Student: The target is hemerythrin from Planctomycetota, possibly a single domain of it: MAIQWTESLSVGVGTIDEQHKGIFSRVNNLLSAMAQGKGRDEVGKVIVFLADYVVKHFSAEEAIMAKNNYDGLPSQKAEHALFIKDFSALKKEFETKGVTPHLVIQVQQKICNWLTNHIGNEDKKIGAFLKMKV

The starting design is this minibinder: DDDDELDLAYIRLLLQRAEAVRAEYDFYVRVYPDAVTEEAVEEFYEVLDELEEEIREARARVRRRRRRRRRRQ

Modelled complex:
Amino acid sequence: MAIQWTESLSVGVGTIDEQHKGIFSRVNNLLSAMAQGKGRDEVGKVIVFLADYVVKHFSAEEAIMAKNNYDGLPSQKAEHALFIKDFSALKKEFETKGVTPHLVIQVQQKICNWLTNHIGNEDKKIGAFLKMKV
Amino acid sequence: DDDDELDLAYIRLLLQRAEAVRAEYDFYVRVYPDAVTEEAVEEFYEVLDELEEEIREARARVRRRRRRRRRRQ
Repeated sequence: MAIQWTESLSVGVGTIDEQHKGIFSRVNNLLSAMAQGKGRDEVGKVIVFLADYVVKHFSAEEAIMAKNNYDGLPSQKAEHALFIKDFSALKKEFETKGVTPHLVIQVQQKICNWLTNHIGNEDKKIGAFLKMKV
Repeated sequence: DDDDELDLAYIRLLLQRAEAVRAEYDFYVRVYPDAVTEEAVEEFYEVLDELEEEIREARARVRRRRRRRRRRQ
């Protein structure tokens, strides 16, 4: 198991925390497959899952931030847009060229970097802000 | 403490990412050598170097926090 959910990663919003746990599961599946030389078999499934799920996740986060007048909303929307742009480029590469070493590596890089930056740093800032308003 | 817990989890993830990258690369060299272009080799090394640097930085942060706590005791 590559990473495990811990309470220190909670942002205090149950639906967001469950979405993060689901993304952790997908990242762990990809890393485990790559460790067995089967990254090419898993990466397409990860791309298909994330193409729908991440957009819904960002929309849910942005809605909560907007409802609570979170000052960081414009910055979070900009970061979300950049990830969607990068991910869409990888999805297009997958659809046109199939699986390449570049695709497997870049999907791992983009998702893991996003996961650690957004869940560990930025989403905890949102959760801390919401706890102060409650 | 919470910062140490986050950095230790981050280190574990970085180590597993590096192992995954190495294992995937070794598979391509063995099974799909034609896909292992000069650009692909360069990318593998760049990604591994980046991951190793992040590991060193995260370990250094943990060591600095632990040293500061010990000095105050």

Tutor: All the structures and binding outcomes here are computer predictions, not measurements.

Student: Suppose D2R is introduced into the binder. What happens to its binding?

Tutor: It likely weakens sharply. D2, at the start of helix 1, has no lasting contact with the target, yet with arginine there the model cannot place the binder reliably. The contacts don't explain this, and we keep the starting design.

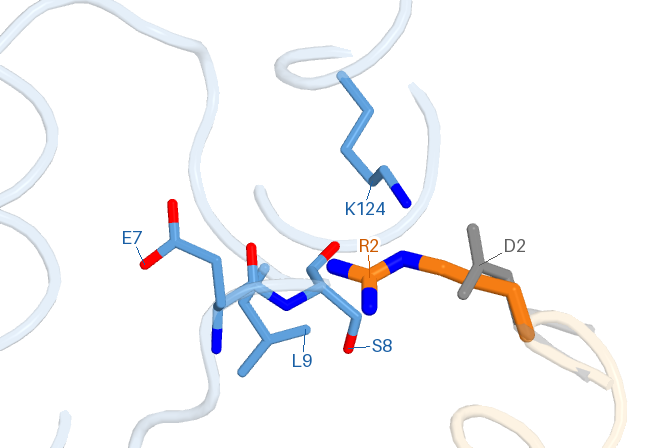
D2R overlaid on the earlier pose near target E7, S8, L9 and K124, with the old side chain gray, the new one orange and target residues blue. Dashes in these pictures mark polar contacts in a single prediction; the description keeps to bonds found in a majority of the models.

Student: Does R17F weaken the interaction?

Tutor: Yes, severely, in the prediction. R17 in helix 1 lies against target L31, Q108 and C112 and hydrogen-bonds to Q108, Q109 and N113. The mutant has no dependable pose, perhaps because a rigid ring cannot supply those side-chain hydrogen bonds.

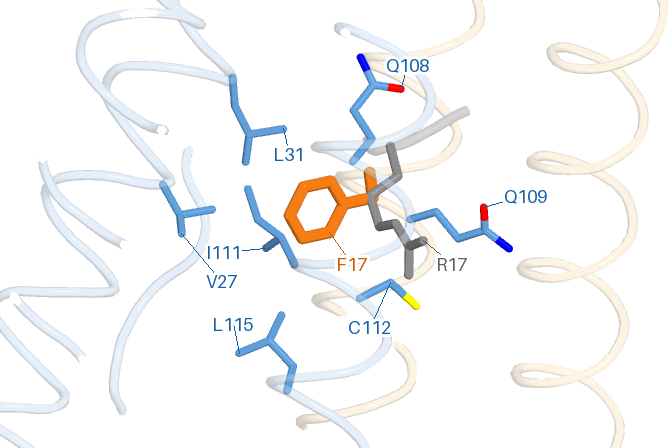
R17F among target L31, Q108, Q109 and C112.

Student: True or false: E24D/Y28W would outperform the starting design.

Tutor: False, it is predicted to fall far short. In helix 1, E24 touches target M34 and V104 and hydrogen-bonds to the G39 backbone, while Y28 rests on target P101. The mutant's placement is uncertain, and either edit could be responsible.

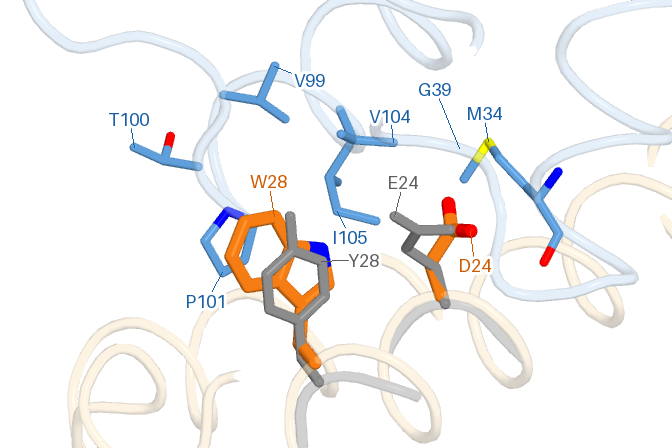
E24D/Y28W overlaid on the earlier pose near target M34, G39, P101 and V104.

Student: What happens with Y28W alone?

Tutor: Binding likely improves. Tyrosine meets only target P101, whereas the broader tryptophan ring also covers R40, V99 and T100, and binder F27 gains contact with target R40. This implicates E24D in the previous loss, perhaps because aspartate is too short to reach the target backbone. The Y28W mutant becomes the best design so far.

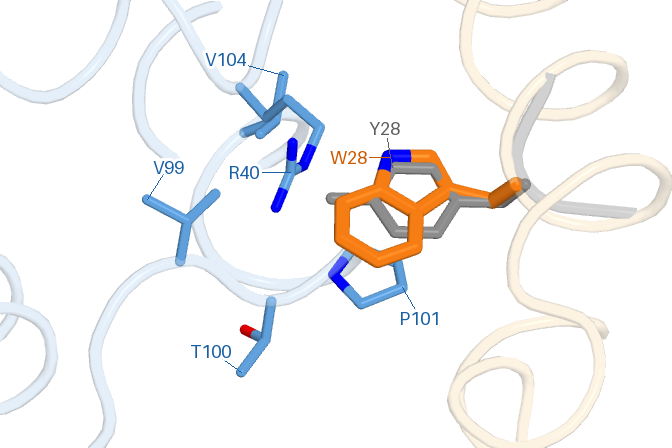
Y28W beside target R40, V99, T100 and P101.

Student: Does adding L6F weaken the interaction?

Tutor: No, predicted binding is essentially unaffected. Early in helix 1, leucine grazes target K124, and phenylalanine leans on target G120 instead. This peripheral contact seems to add little, so L6 stays.

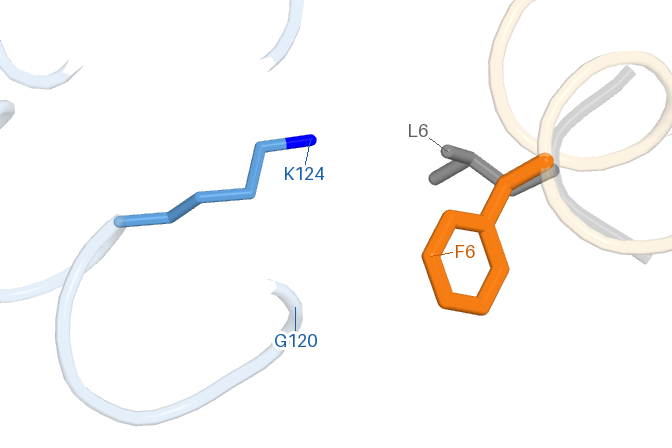
L6F near target G120 and K124.

Student: True or false: L13F would beat the best design so far.

Tutor: False, the prediction is about a tie. L13 in helix 1 touches target I3, and phenylalanine also reaches V27, L31, C112 and T116. This largely nonpolar patch has room for a ring, but the extra contact brings no clear gain, so L13 stays.

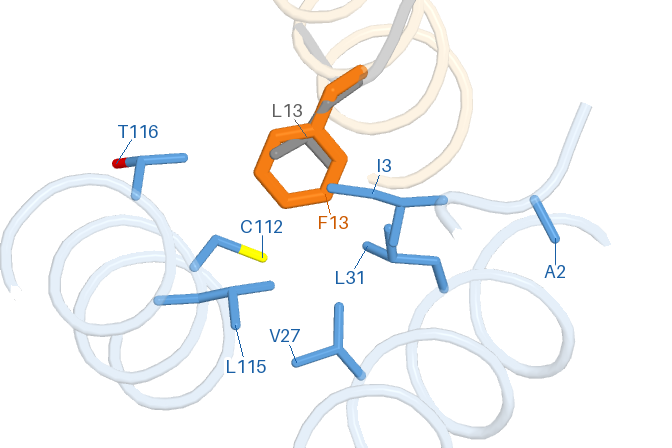
L13F among target I3, V27, L31, C112 and T116.

Student: Suppose we introduce R17Q/F44Y. How does binding respond?

Tutor: It probably improves. Q17 keeps contact with target L31 and C112 and a hydrogen bond to Q108, while giving up those to Q109 and N113. In helix 2, F44 only brushes target I105, but Y44 sits against I105 and P101 and hydrogen-bonds to the P101 backbone, presumably through its hydroxyl. Binder E43 also gains contact with target I105. Neither edit can take sole credit, and both join Y28W in the best design so far.

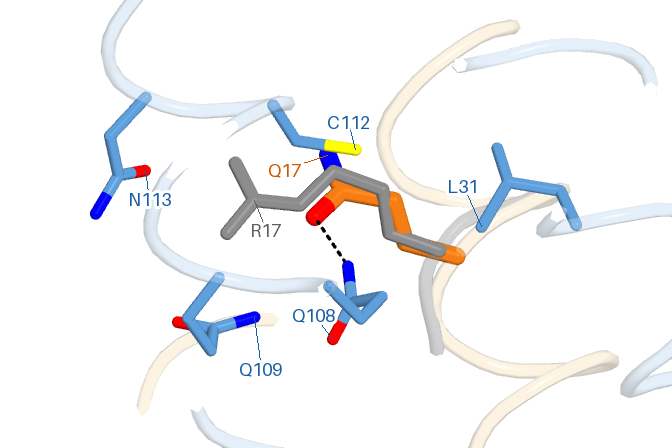
R17Q beside target L31, Q108, Q109, C112 and N113.

Student: Does L13F/V47A weaken the interaction?

Tutor: No, it is expected to stay much the same. F13 again spreads beyond target I3, here to V27, L31, C112 and L115. In helix 2, shrinking V47 to alanine keeps target I105 but loses Q109. The pair is tolerated but not carried forward.

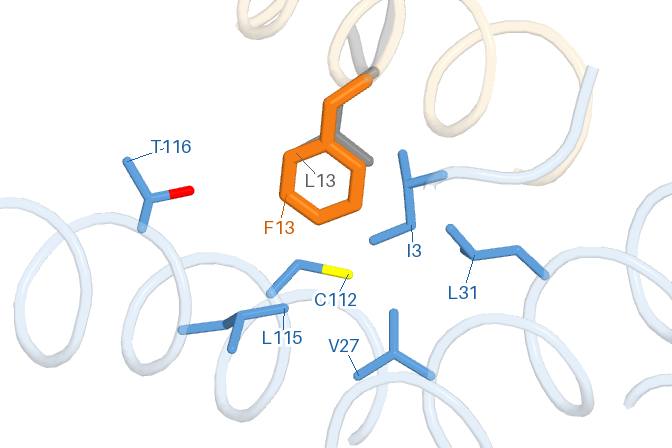
L13F among target I3, V27, L31, C112 and L115.

Student: True or false: L14R/A35E would outperform the best design so far.

Tutor: False, it would likely underperform. L14 in helix 1 makes no regular target contact, whereas arginine hydrogen-bonds to target N113 and T116. Binder loop residue 35 touches target P101 as either alanine or glutamate. Despite other gains along helix 1, binder V21 and E43 lose target I105, and binder F27 loses target R40. Those losses may outweigh the new bonds.

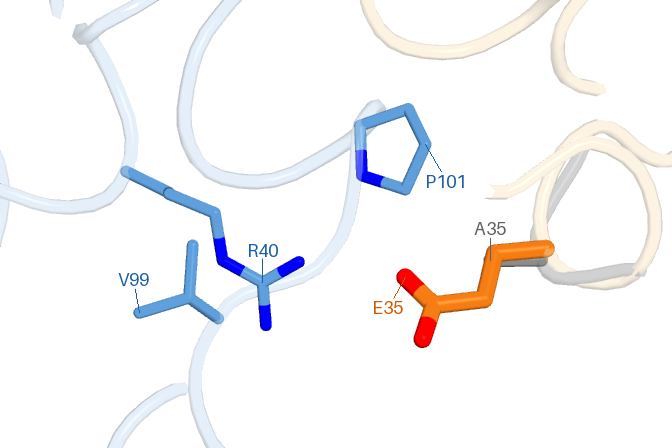
A35E near target R40, V99 and P101.

Student: What would A20L/V36G do to binding?

Tutor: It would probably weaken greatly. A20 in helix 1 nestles against target L31 and M34, while V36 in the binder's loop just skims target P101. No reliable complex emerges for the mutant. Leucine may crowd a snug spot, or glycine may loosen the loop.

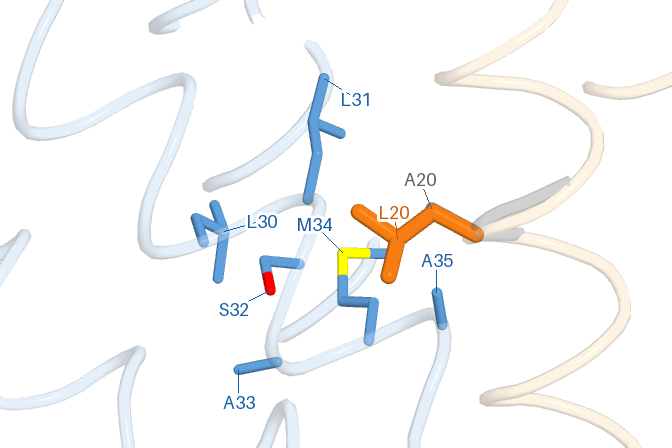
A20L overlaid on the earlier pose near target L31, M34 and A35.

Student: Does L13R/Q16A weaken the interaction?

Tutor: Yes, the predicted loss is large. L13 contacts target I3, and Q16, a helical turn along, contacts target L31. The model finds no convincing pose for the mutant. A charge in that nonpolar patch is a plausible cause, though trimming Q16 could matter too.

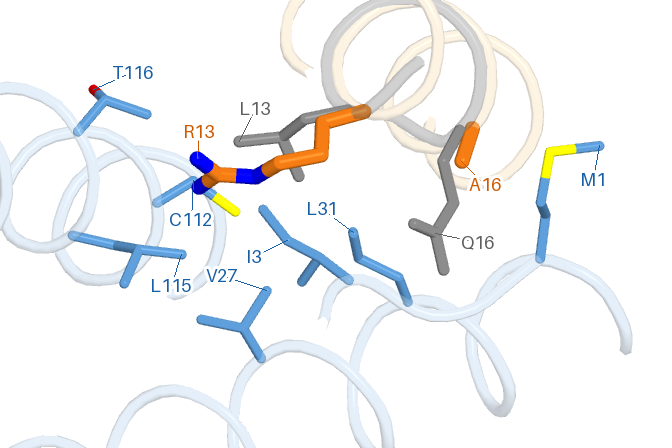
L13R/Q16A overlaid on the earlier pose near target I3, V27 and L31.

Student: True or false: R12N/L13I would beat the best design so far.

Tutor: False, it is predicted to bind less well. R12 in helix 1 has no consistent target partner, and asparagine only grazes target M1 and A2. I13 keeps target I3 and adds T116, while binder Q17 loses target L31 and gains a hydrogen bond to Q109. Isoleucine's branching near the backbone may disturb the fit, but this pair cannot establish that.

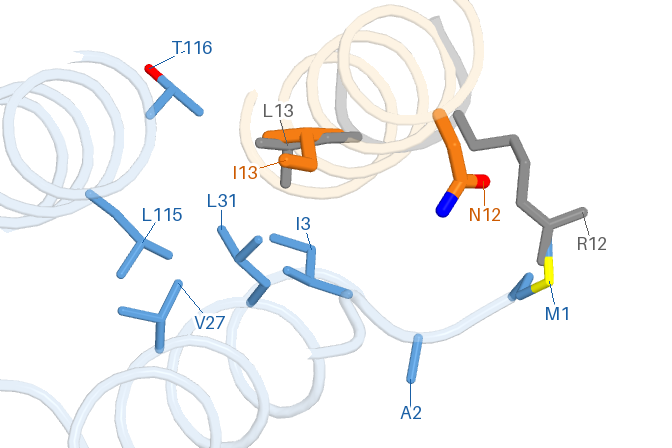
R12N/L13I near target M1, A2, I3 and T116.

Student: Suppose W28F is introduced. What happens?

Tutor: Binding likely drops steeply. W28 covers target R40, V99, T100 and P101, and with phenylalanine the binder has no trustworthy placement. Size may be only part of it, since the starting design docks with tyrosine. The polar group that both tyrosine and tryptophan carry might help, though the contacts don't show how.

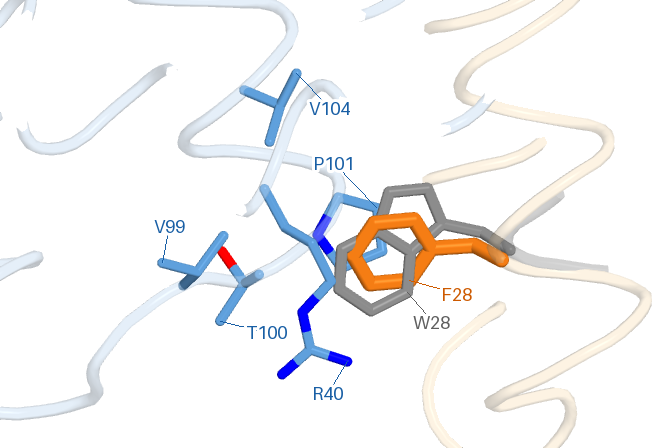
W28F overlaid on the earlier pose near target R40, V99, T100 and P101.

Student: Does A35E/Y44F weaken the interaction?

Tutor: Yes, it is predicted to weaken greatly. F44 still touches target P101 and I105 but loses the hydrogen bond to the P101 backbone. E35 only skims target V99 and P101, where alanine sits against P101, and binder F27 loses target R40. The missing hydroxyl is a reasonable suspect, but A35E appears in another weakened mutant and may share the blame.

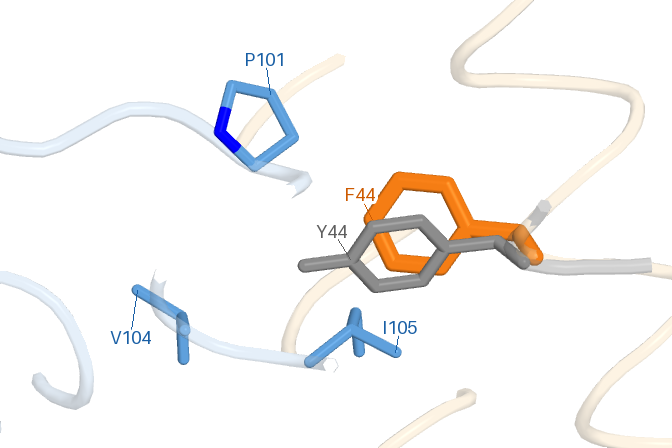
Y44F beside target P101, V104 and I105.

Student: True or false: R12N alone would outperform the best design so far.

Tutor: False, the two would probably tie. Asparagine adds only a faint touch on target M1, with binder Q16 also meeting M1 and binder Q17 bonding to target Q109. That points to L13I as the likely liability in R12N/L13I. R12 stays.

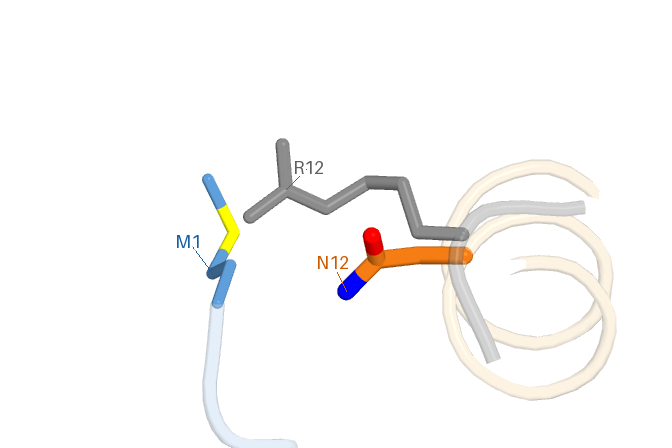
R12N beside target M1.

Student: And what would R12V do?

Tutor: Probably very little. Valine rests against target M1, a contact arginine lacks, but this edge of the interface seems indifferent to the side chains tried. Again R12 stays.

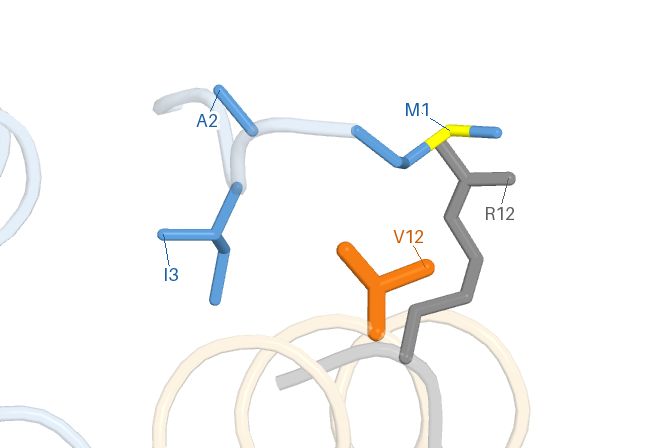
R12V near target M1, A2 and I3.

Student: Does F27Q weaken the interaction?

Tutor: Yes, by a wide margin in the model. F27 in helix 1 lies against target G37 and R40, and glutamine keeps only G37. Binder E24 gains contacts with target G39 and R40, but binder Y44 loses its hydrogen bond to target P101. The ring may shelter the arginine's long side chain and help seat the whole binder.

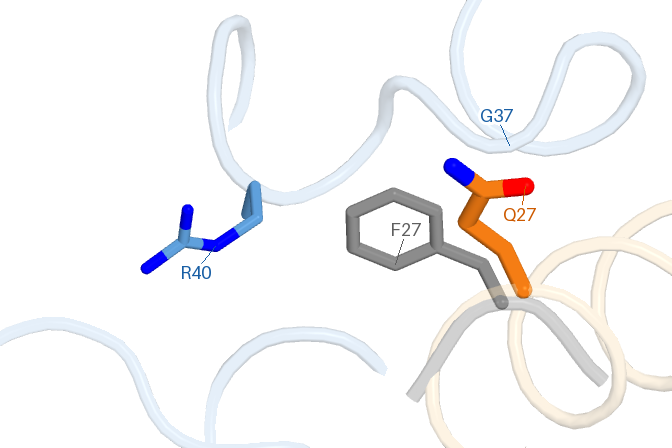
F27Q beside target G37 and R40.

Student: True or false: Y44L/V47I would beat the best design so far.

Tutor: False, it is expected to do far worse. Leucine gives up Y44's hold on target P101 and I105, hydrogen bond included, and I47 keeps target Q109 but loses I105. Binder V21 also loses target I105, and binder Q17 its bond to target Q108. Uncovering I105 probably hurts, though the edits' shares are unclear.

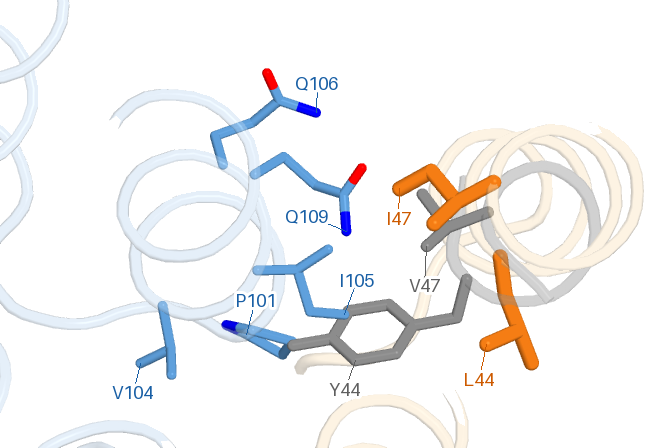
Y44L/V47I near target P101, I105 and Q109.

Student: Suppose A20R/E43D is introduced. What happens to binding?

Tutor: It likely weakens drastically. A20 fits against target L31 and M34, while E43 in helix 2 touches target H102 and I105 and hydrogen-bonds to H102 and Q106. The mutant cannot be placed with confidence. Arginine may be too bulky and charged for its site, aspartate too short for its partners, or both.

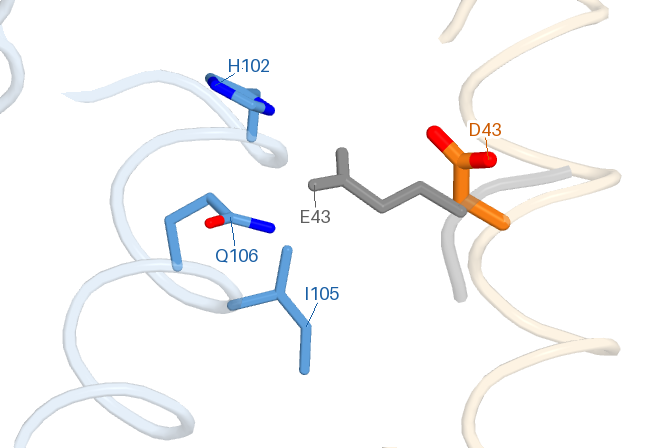
E43D overlaid on the earlier pose near target H102, I105 and Q106.

Student: Which design is best overall?

Tutor: The R17Q/Y28W/F44Y mutant, which has a confidently modelled interface and is predicted to bind far better than the start: DDDDELDLAYIRLLLQQAEAVRAEYDFWVRVYPDAVTEEAVEEYYEVLDELEEEIREARARVRRRRRRRRRRQ

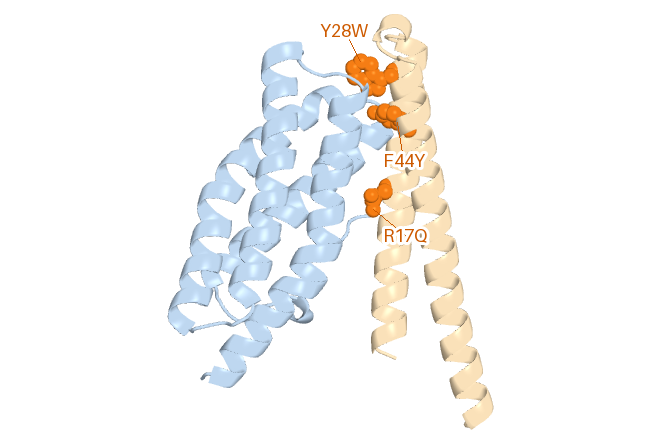
The final complex, with the target pale blue, the binder pale orange and side chains that differ from the start as orange spheres.

Student: What does this target want from a binder?

Tutor: The predictions favor aromatic side chains around target R40, P101 and I105: tryptophan at binder position 28, phenylalanine at 27, and tyrosine at 44, where it can bond to the target backbone. They favor glutamate at binder 24, reaching target G39. With less certainty, since the edits come in pairs, they favor glutamate at 43 for target H102 and Q106, glutamine at 17 for target Q108, and small alanines at 20 and 35. Binder position 13 accepts leucine or phenylalanine, while 6 and 12 tolerate the changes tried without gain.

They argue against phenylalanine at binder 17 or 28, glutamine at 27, arginine at 2 and shortened glutamates, and probably against bulk at 20 and arginine or isoleucine at 13. Extra contacts at the edges bring little predicted benefit, so the hold around target R40, P101 and I105 is the part to protect.